# Designing an antibody against a phosphopantetheine-containing protein

The target is a small phosphopantetheine-containing protein from Enterobacterales. Its site is a mostly helical surface that mixes hydrophobic and charged side chains.

Target sequence: MSEVIKSEIYSIVCEMLCDAKDLEPETLSEDLPLKSLKLDSLDYVELMVLVKREFDISLSADMFIEHPDMTLGEMCQMLEALR

Starting antibody Fv: VH: EVQLVESGAEVKKPGASVKVSCKASGYTFTKYAITWVRQAPGQGLEWMGWINPESGTTNYAQRLQGRVTMTTDTSTSTAYMELRSLRSDDTAVYYCARIFRSRRSKGGVSFDPWGQGTLVTVSS VL: DIQMTQSPSSLSASVGDRVTITCRASQSIFIEFNWYQQKPGKAPKLLISADGSRASGVPSRFSGSGSGTDFTLTISSLQPDDFATYYCQQLFIIYYTFGQGTKLEIK

The predicted pose of the binder on its target:
């Protein structure tokens, strides 16, 4: 796999996800479906708070509802568009 | 032991407001969210929303948006739920509960423990 | 607005019976379930959390199972203390929804 230039959003979100789910960074990739991480209610709250604090993005549950199969890379692209 | 103790029963008239308190003990108050659930007589449980004491972040059930406010006072480890513009169908027992997860990476988010409940009666 | 259905709404059973109570979600993605017991005049108490574990002090005759959109609570051999109302709770992202409840009565 070639190294992809990682956005600031992708890097910060991945750090949170690795901490929340006790994962090594190598297990995450842009192609990974978000649903495969099995985030719980508190993980979603932490993600919403994180992106608001770090990027002033108001992330709502609608993003997850409307894009149930989105990958980690796709989520970060949508977040970048909302900056 | 972990406990949530709620304020006493209230009798209110339609159009008034009520504010129920929930005092937590036996754990670090700011570490866990507080949620509120109500139960009308003979009915099931209705989730009302939650508040994160550390950040002040709230999330309310859609049916109650605009009428409910949840707050905390971290110096007294107390959560509050205020319901405004009361109607007779707001008559219910109002419970607080802690949103708890025993292991961060394993999941298992649940409401544990619960307060004893506060009866709020709204009658004309 | 995520909906869920709990069935049956009431059930009559005898001591020693095996009882099952079912919750069905409107979708399978982002959904977890908990089970609570409530006796008259008392607050609900947690029985089974979403990871399948029993809460502290809950007897082994209580078990939870499920997949996709269907989740069940099973009581393998009903005891007198088990006559109560049971609620499933759906966790959907940051939203929580309770089933309508199942009143378990003595036959």
């Amino acid at each position: 796999m070639s190294e992809v230039i990682k956005s600031e959003i992708y890097s910060i979100v991945c750090e949170m996800l690795c901490d929340a789910k006790d994962l090594e960074p190598e297990t995450l990739s842009e192609d990974l479906p978000l649903k495969s991480l099995k985030l719980d209610s508190l993980d979603y709250v932490e993600l919403m708070v994180l992106v608001k604090r770090e990027f002033d993005i108001s992330l709502s549950a609608d993003m997850f509802i409307e894009h149930p199969d989105m990958t980690l890379g796709e989520m970060c692209q949508m977040l970048e568009a909302l900056r | 032991e972990v406990q949530l103790v709620e304020s006493g029963a209230e009798v209110k008239k339609p159009g008034a407001s009520v504010k129920v308190s929930c005092k937590a003990s036996g754990y670090t108050f700011t570490k866990y969210a507080i949620t509120w659930v109500r139960q009308a007589p003979g009915q099931g449980l209705e989730w009302m929303g939650w508040i994160n004491p550390e950040s002040g972040t709230t999330n309310y059930a859609q049916r109650l948006q605009g009428r409910v406010t949840m707050t905390t006072d971290t110096s007294t480890s107390t959560a509050y739920m205020e319901l405004r513009s009361l109607r007779s169908d707001d008559t219910a027992v109002y419970y607080c509960a802690r949103i708890f997860r025993s292991r961060r990476s394993k999941g298992g988010v649940s409401f544990d423990p619960w307060g004893q409940g506060t009866l709020v009666t709204v009658s004309s | 607005d995520i909906q869920m259905t709990q069935s049956p709404s009431s059930l009559s059973a005898s001591v020693g019976d095996r009882v099952t109570i079912t919750c069905r979600a409107s979708q399978s993605i982002f959904i977890e379930f908990n089970w609570y017991q409530q006796k008259p005049g008392k607050a609900p108490k947690l029985l089974i959390s979403a990871d399948g574990s029993r809460a502290s002090g809950v007897p082994s005759r209580f078990s939870g199972s499920g997949s996709g959109t269907d989740f069940t609570l099973t009581i393998s051999s009903l005891q007198p203390d088990d006559f109560a109302t049971y609620y499933c709770q759906q966790l959907f992202i940051i939203y929580y929804t309770f089933g309508q409840g199942t009143k378990l009565e003595i036959k």

Every structure and outcome here is computed, and none is measured in an assay. HC and LC mark the antibody's heavy and light chains, each numbered sequentially. Each variant is compared with the parent, the best design so far.

## The heavy loops and the light-chain edge

Does S to G at HC position 105 help or harm predicted binding? Neither, really, and the parent stays. HC S105 rests against target K21, while glycine only grazes A20 and K21, so the serine contact seems to contribute little.

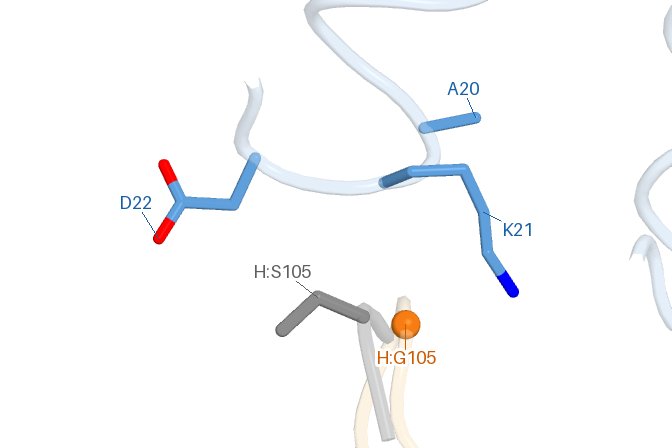
S to G at HC position 105 near target A20, K21 and D22, with the old side chain gray, the new orange and the target blue. Here and below, any dashes link polar atoms that lie close in one sampled model; the text goes by what most predictions agree on, which may be fewer bonds.

With I to F at HC position 99, R to L at HC position 101 and I to N at LC position 94, is binding predicted to be tighter or looser? Far looser, and the parent stays. In the parent, HC I99 meets target L42, HC R101 forms salt bridges with D40 and D43, and LC I94 covers V45 and M48. The variant cannot be placed reliably, though losing both charge pairing and a hydrophobic side chain is a plausible cause.

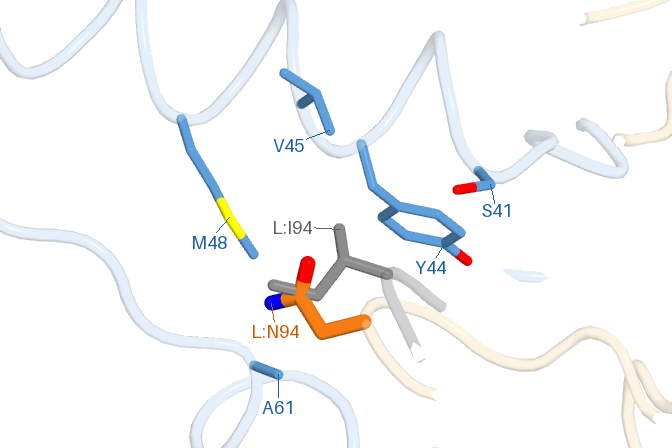
I to N at LC position 94, laid onto the parent's pose, near target Y44, V45 and M48.

True or false: N to S at HC position 52 with I to D at LC position 29 costs predicted binding? False; it gains, and both changes carry forward. LC position 29 trades contact with target P68 for a salt bridge with K35. HC S52 brushes V49, where asparagine had no steady partner. HC W50 also reaches M48, while HC R104 loses its bridges to D19 and E46. The new charge pair may help, but neither change is tested alone.

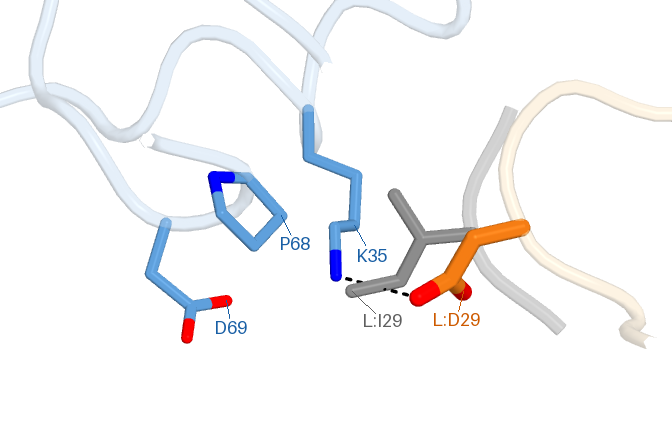
I to D at LC position 29 near target K35, P68 and D69.

How does K to T at HC position 106 affect the computed favourability of binding? It is essentially unaffected, and the parent stays. Neither residue holds a contact with the target, which probably explains the indifference.

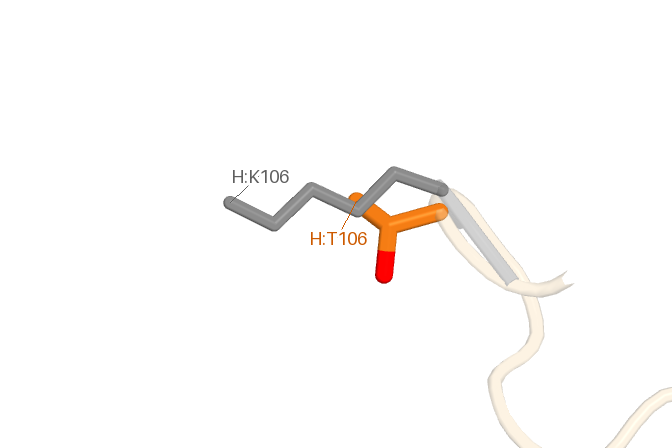
K to T at HC position 106, with no target residue near enough to draw.

## The hydrophobic face

Do P to A at HC position 53, T to I at HC position 57 and I to L at LC position 93 help or harm predicted binding? They help, and all carry forward. HC position 57 moves from target M48 and V49 to V49, K52 and R53, and HC W50 gains V49. LC position 93 keeps Y44, A61, F64 and I65, while HC position 53 stays out of contact. Isoleucine may suit the hydrocarbon stems of K52 and R53, though the credit cannot be divided.

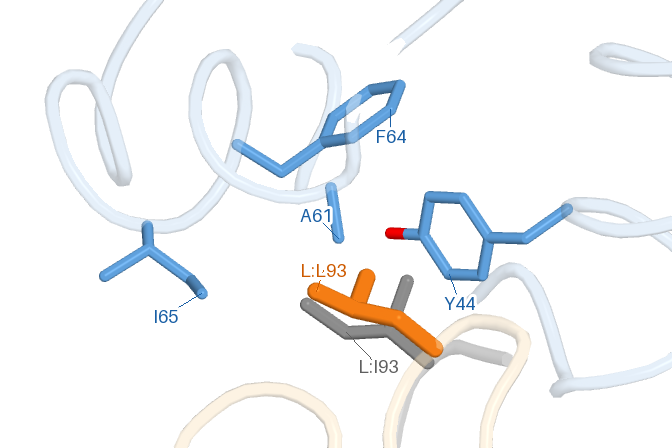
I to L at LC position 93 near target Y44, A61, F64 and I65.

Is the variant with A to F at HC position 33 expected to bind more tightly or more loosely? More tightly, and it becomes the parent. Alanine makes no steady contact, whereas the ring lies against target L42, V45, E46 and V49. This lone change probably works by covering hydrophobic helix surface that a methyl group cannot reach.

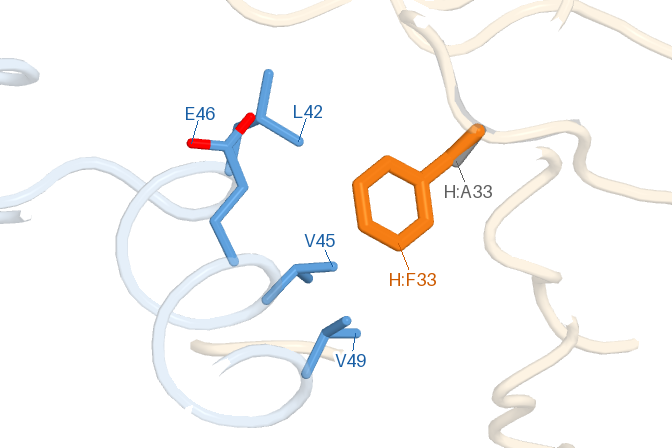
A to F at HC position 33 near target L42, V45, E46 and V49.

True or false: F to L at HC position 33, G to L at HC position 107 and L to F at LC position 93 together cost predicted binding? True, and the parent stays. HC L33 keeps only target V45, LC F93 loses I65, and HC position 107 gives up a faint touch on D40. Thinner hydrophobic coverage is the likely cause.

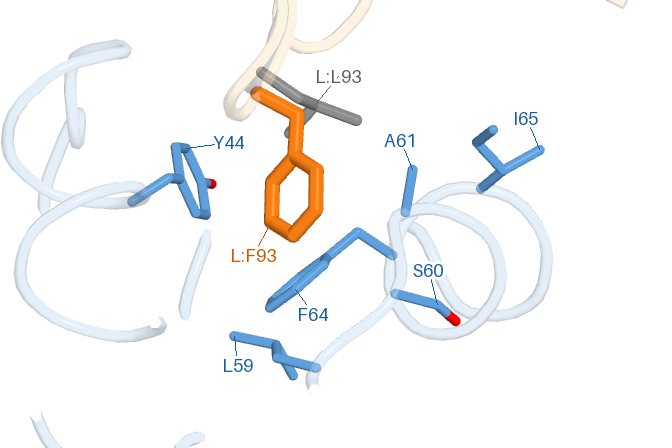
L to F at LC position 93 near target Y44, A61, F64 and I65.

What happens to computed favourability with R to Y at HC position 103, L to G at LC position 93 and I to T at LC position 94? It drops sharply, and the parent stays. LC G93 gives up leucine's hold on target Y44, A61, F64 and I65, merely skimming S41, Y44 and V45. The more polar LC T94 loses A61, and HC position 103 contacts nothing either way. The shorter LC side chains probably leave this patch underfilled.

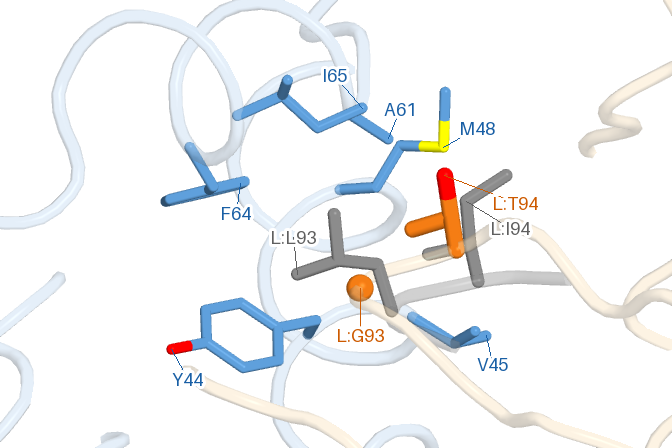
I to T at LC position 94 and L to G at LC position 93 near target Y44, M48, A61 and F64.

## The charged borders and neighbouring aromatics

Do S to R at HC position 55 and L to F at LC position 91 help or harm predicted binding? They harm it greatly, and the parent stays. HC S55 only brushes target V49, but arginine lies against R53, where the like charges may repel. LC position 91 keeps S41, while LC E32 takes up contact with D40 and HC V109 loses it, so local rearrangement may also contribute.

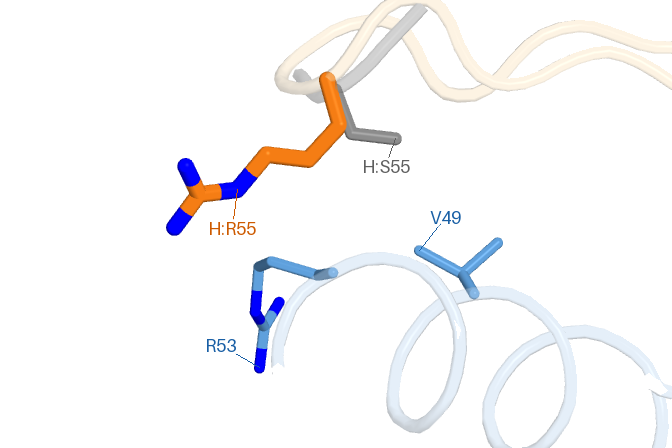
S to R at HC position 55 near target V49 and R53.

With R to F at HC position 101 and V to D at HC position 109, is modelled binding tighter or looser? Far looser, and the parent stays. HC F101 keeps target L42 but cannot bridge to D40 and D43. HC D109 loses valine's contacts with D40 and L42, and an acid presumably suits this acidic spot poorly. The pose shifts, and HC F33 and W50 lose V49.

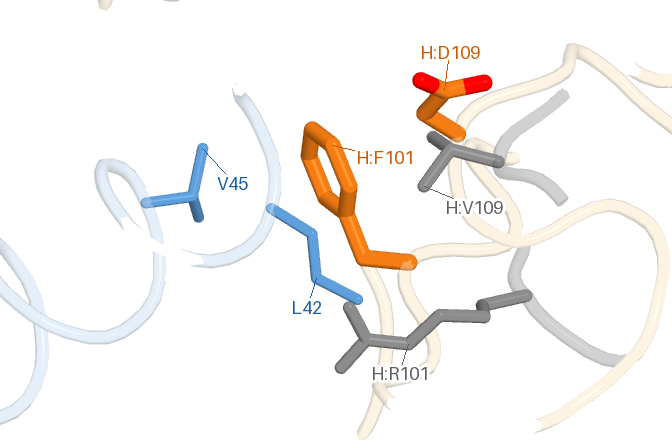
R to F at HC position 101 and V to D at HC position 109, with the parent laid onto the new pose, near target L42 and V45.

True or false: F to V at LC position 30, Y to S at LC position 95 and Y to M at LC position 96 together cost predicted binding? True, and the parent stays. LC position 30 loses target Y44, F64 and P68, position 95 loses A61, and position 96 loses its hydrogen bond to S41. The bridge from LC D29 to K35 also goes. New contacts from LC I31 to D40 and Y44 apparently cannot replace the rings.

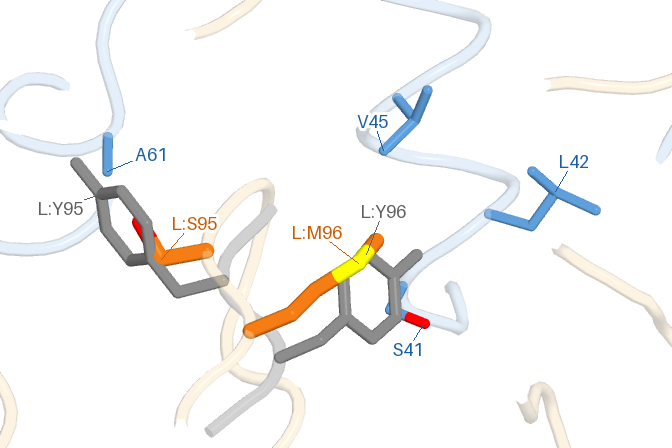
Y to M at LC position 96 and Y to S at LC position 95 near target S41, V45 and A61.

How does computed favourability respond to F to Y at HC position 33, R to V at HC position 101 and L to T at LC position 93? It falls, and the parent stays. HC Y33 keeps the ring's contacts and adds a hydrogen bond to target E46. However, HC V101 loses the bridges to D40 and D43, and LC T93 loses A61 and I65. Those losses may outweigh the new bond, leaving tyrosine's own effect unknown.

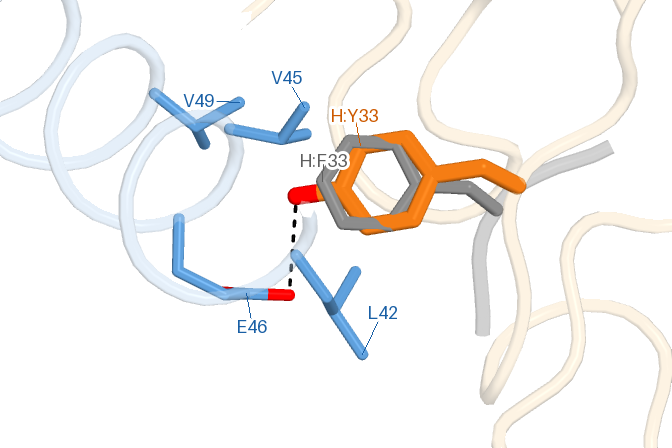
F to Y at HC position 33 near target L42, V45, E46 and V49.

Do W to L at HC position 50 and R to K at HC position 104 help or harm predicted binding? Neither, so the parent stays. HC L50 keeps target V45 but loses V49. HC K104, replacing an arginine with no steady partner, meets A20, hydrogen-bonds to the D19 backbone and bridges to D22. The effects may cancel, or both may be small.

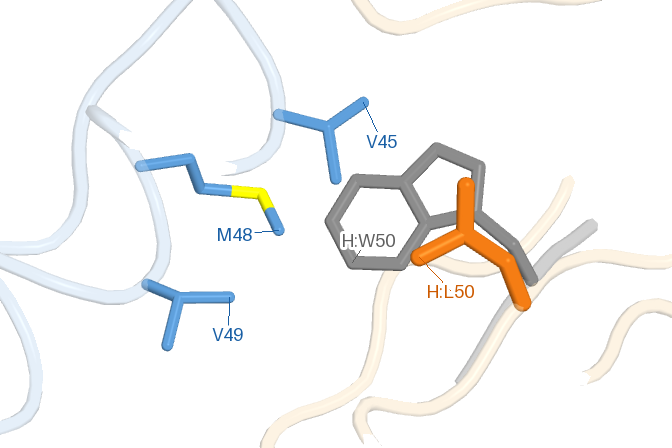
W to L at HC position 50 near target V45, M48 and V49.

With S to V at HC position 52, R to K at HC position 101 and E to A at LC position 32, is predicted binding tighter or looser? Far looser, and the parent stays. HC K101 preserves the bridges to target D40 and D43 but sits near the like charge of K21. LC position 32 loses a slight touch on D40. HC V52 only grazes V45 and V49, and HC F33 and W50 lose V49, which serine also held. Keeping the bridges appears insufficient when nearby packing loosens.

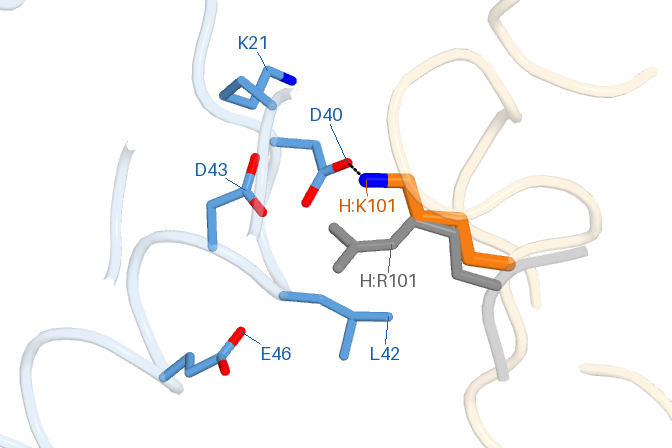
R to K at HC position 101 near target K21, D40, L42 and D43.

True or false: W to Y at HC position 50 with S to Y at HC position 105 costs predicted binding? True, a great deal, and the parent stays. HC Y105 gains target A20, K21 and D22, with a backbone hydrogen bond to K21, where serine now has no steady contact. But HC Y50 loses V49, HC F33 loses E46 and V49, and HC I57 loses K52. Leucine at HC position 50 also loses V49 without an overall penalty, so the wider disruption is the likelier cause.

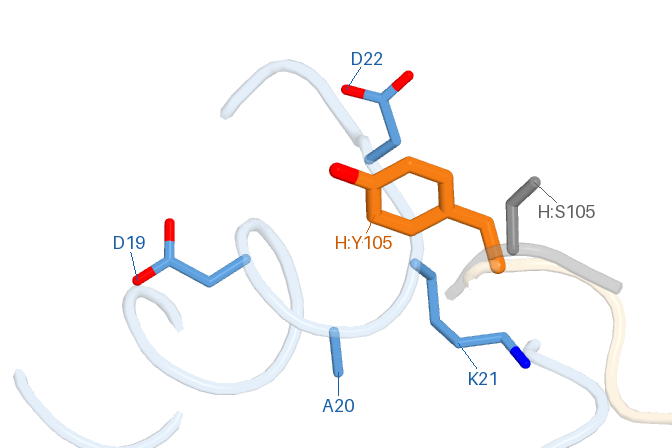
S to Y at HC position 105 near target A20, K21 and D22.

## What the target asks of a binder

The best design is the variant that introduces HC F33, and it is predicted to bind far better than the start. It also carries HC S52, A53 and I57, and LC D29 and L93.

Final sequence: VH: EVQLVESGAEVKKPGASVKVSCKASGYTFTKYFITWVRQAPGQGLEWMGWISAESGITNYAQRLQGRVTMTTDTSTSTAYMELRSLRSDDTAVYYCARIFRSRRSKGGVSFDPWGQGTLVTVSS VL: DIQMTQSPSSLSASVGDRVTITCRASQSDFIEFNWYQQKPGKAPKLLISADGSRASGVPSRFSGSGSGTDFTLTISSLQPDDFATYYCQQLFLIYYTFGQGTKLEIK

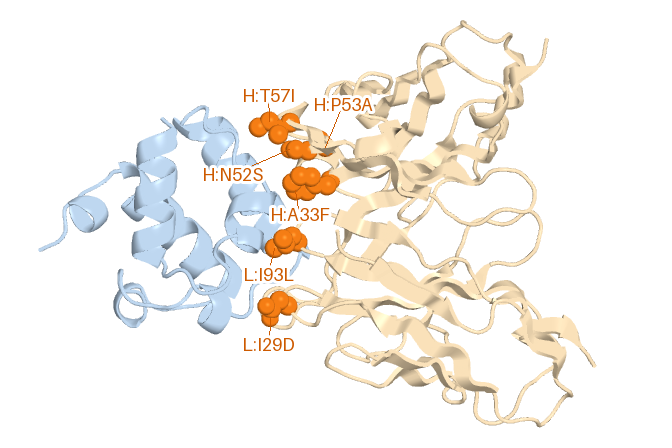
The final complex, with the target pale blue, the binder pale orange and side chains that differ from the start as orange spheres.

The predictions favor broad hydrophobic coverage of the target's helices. The clearest case is phenylalanine at HC position 33, over target L42, V45, E46 and V49, with HC W50, S52 and I57 alongside. Aliphatic LC L93 and I94 and aromatic LC F30 cover the patch around target Y44, A61 and F64, while LC Y96 hydrogen-bonds to S41.

At the borders, they favor complementary charge: arginine at HC position 101 for target D40 and D43, supported by hydrophobic HC V109, and aspartate at LC position 29 for K35.

They argue against small or polar replacements at LC positions 93 and 94, stripping the LC aromatics, a positive charge beside target R53, and gaining contacts around K21 at the expense of central packing. Most of these preferences come from combined changes, so they remain inferences about individual positions.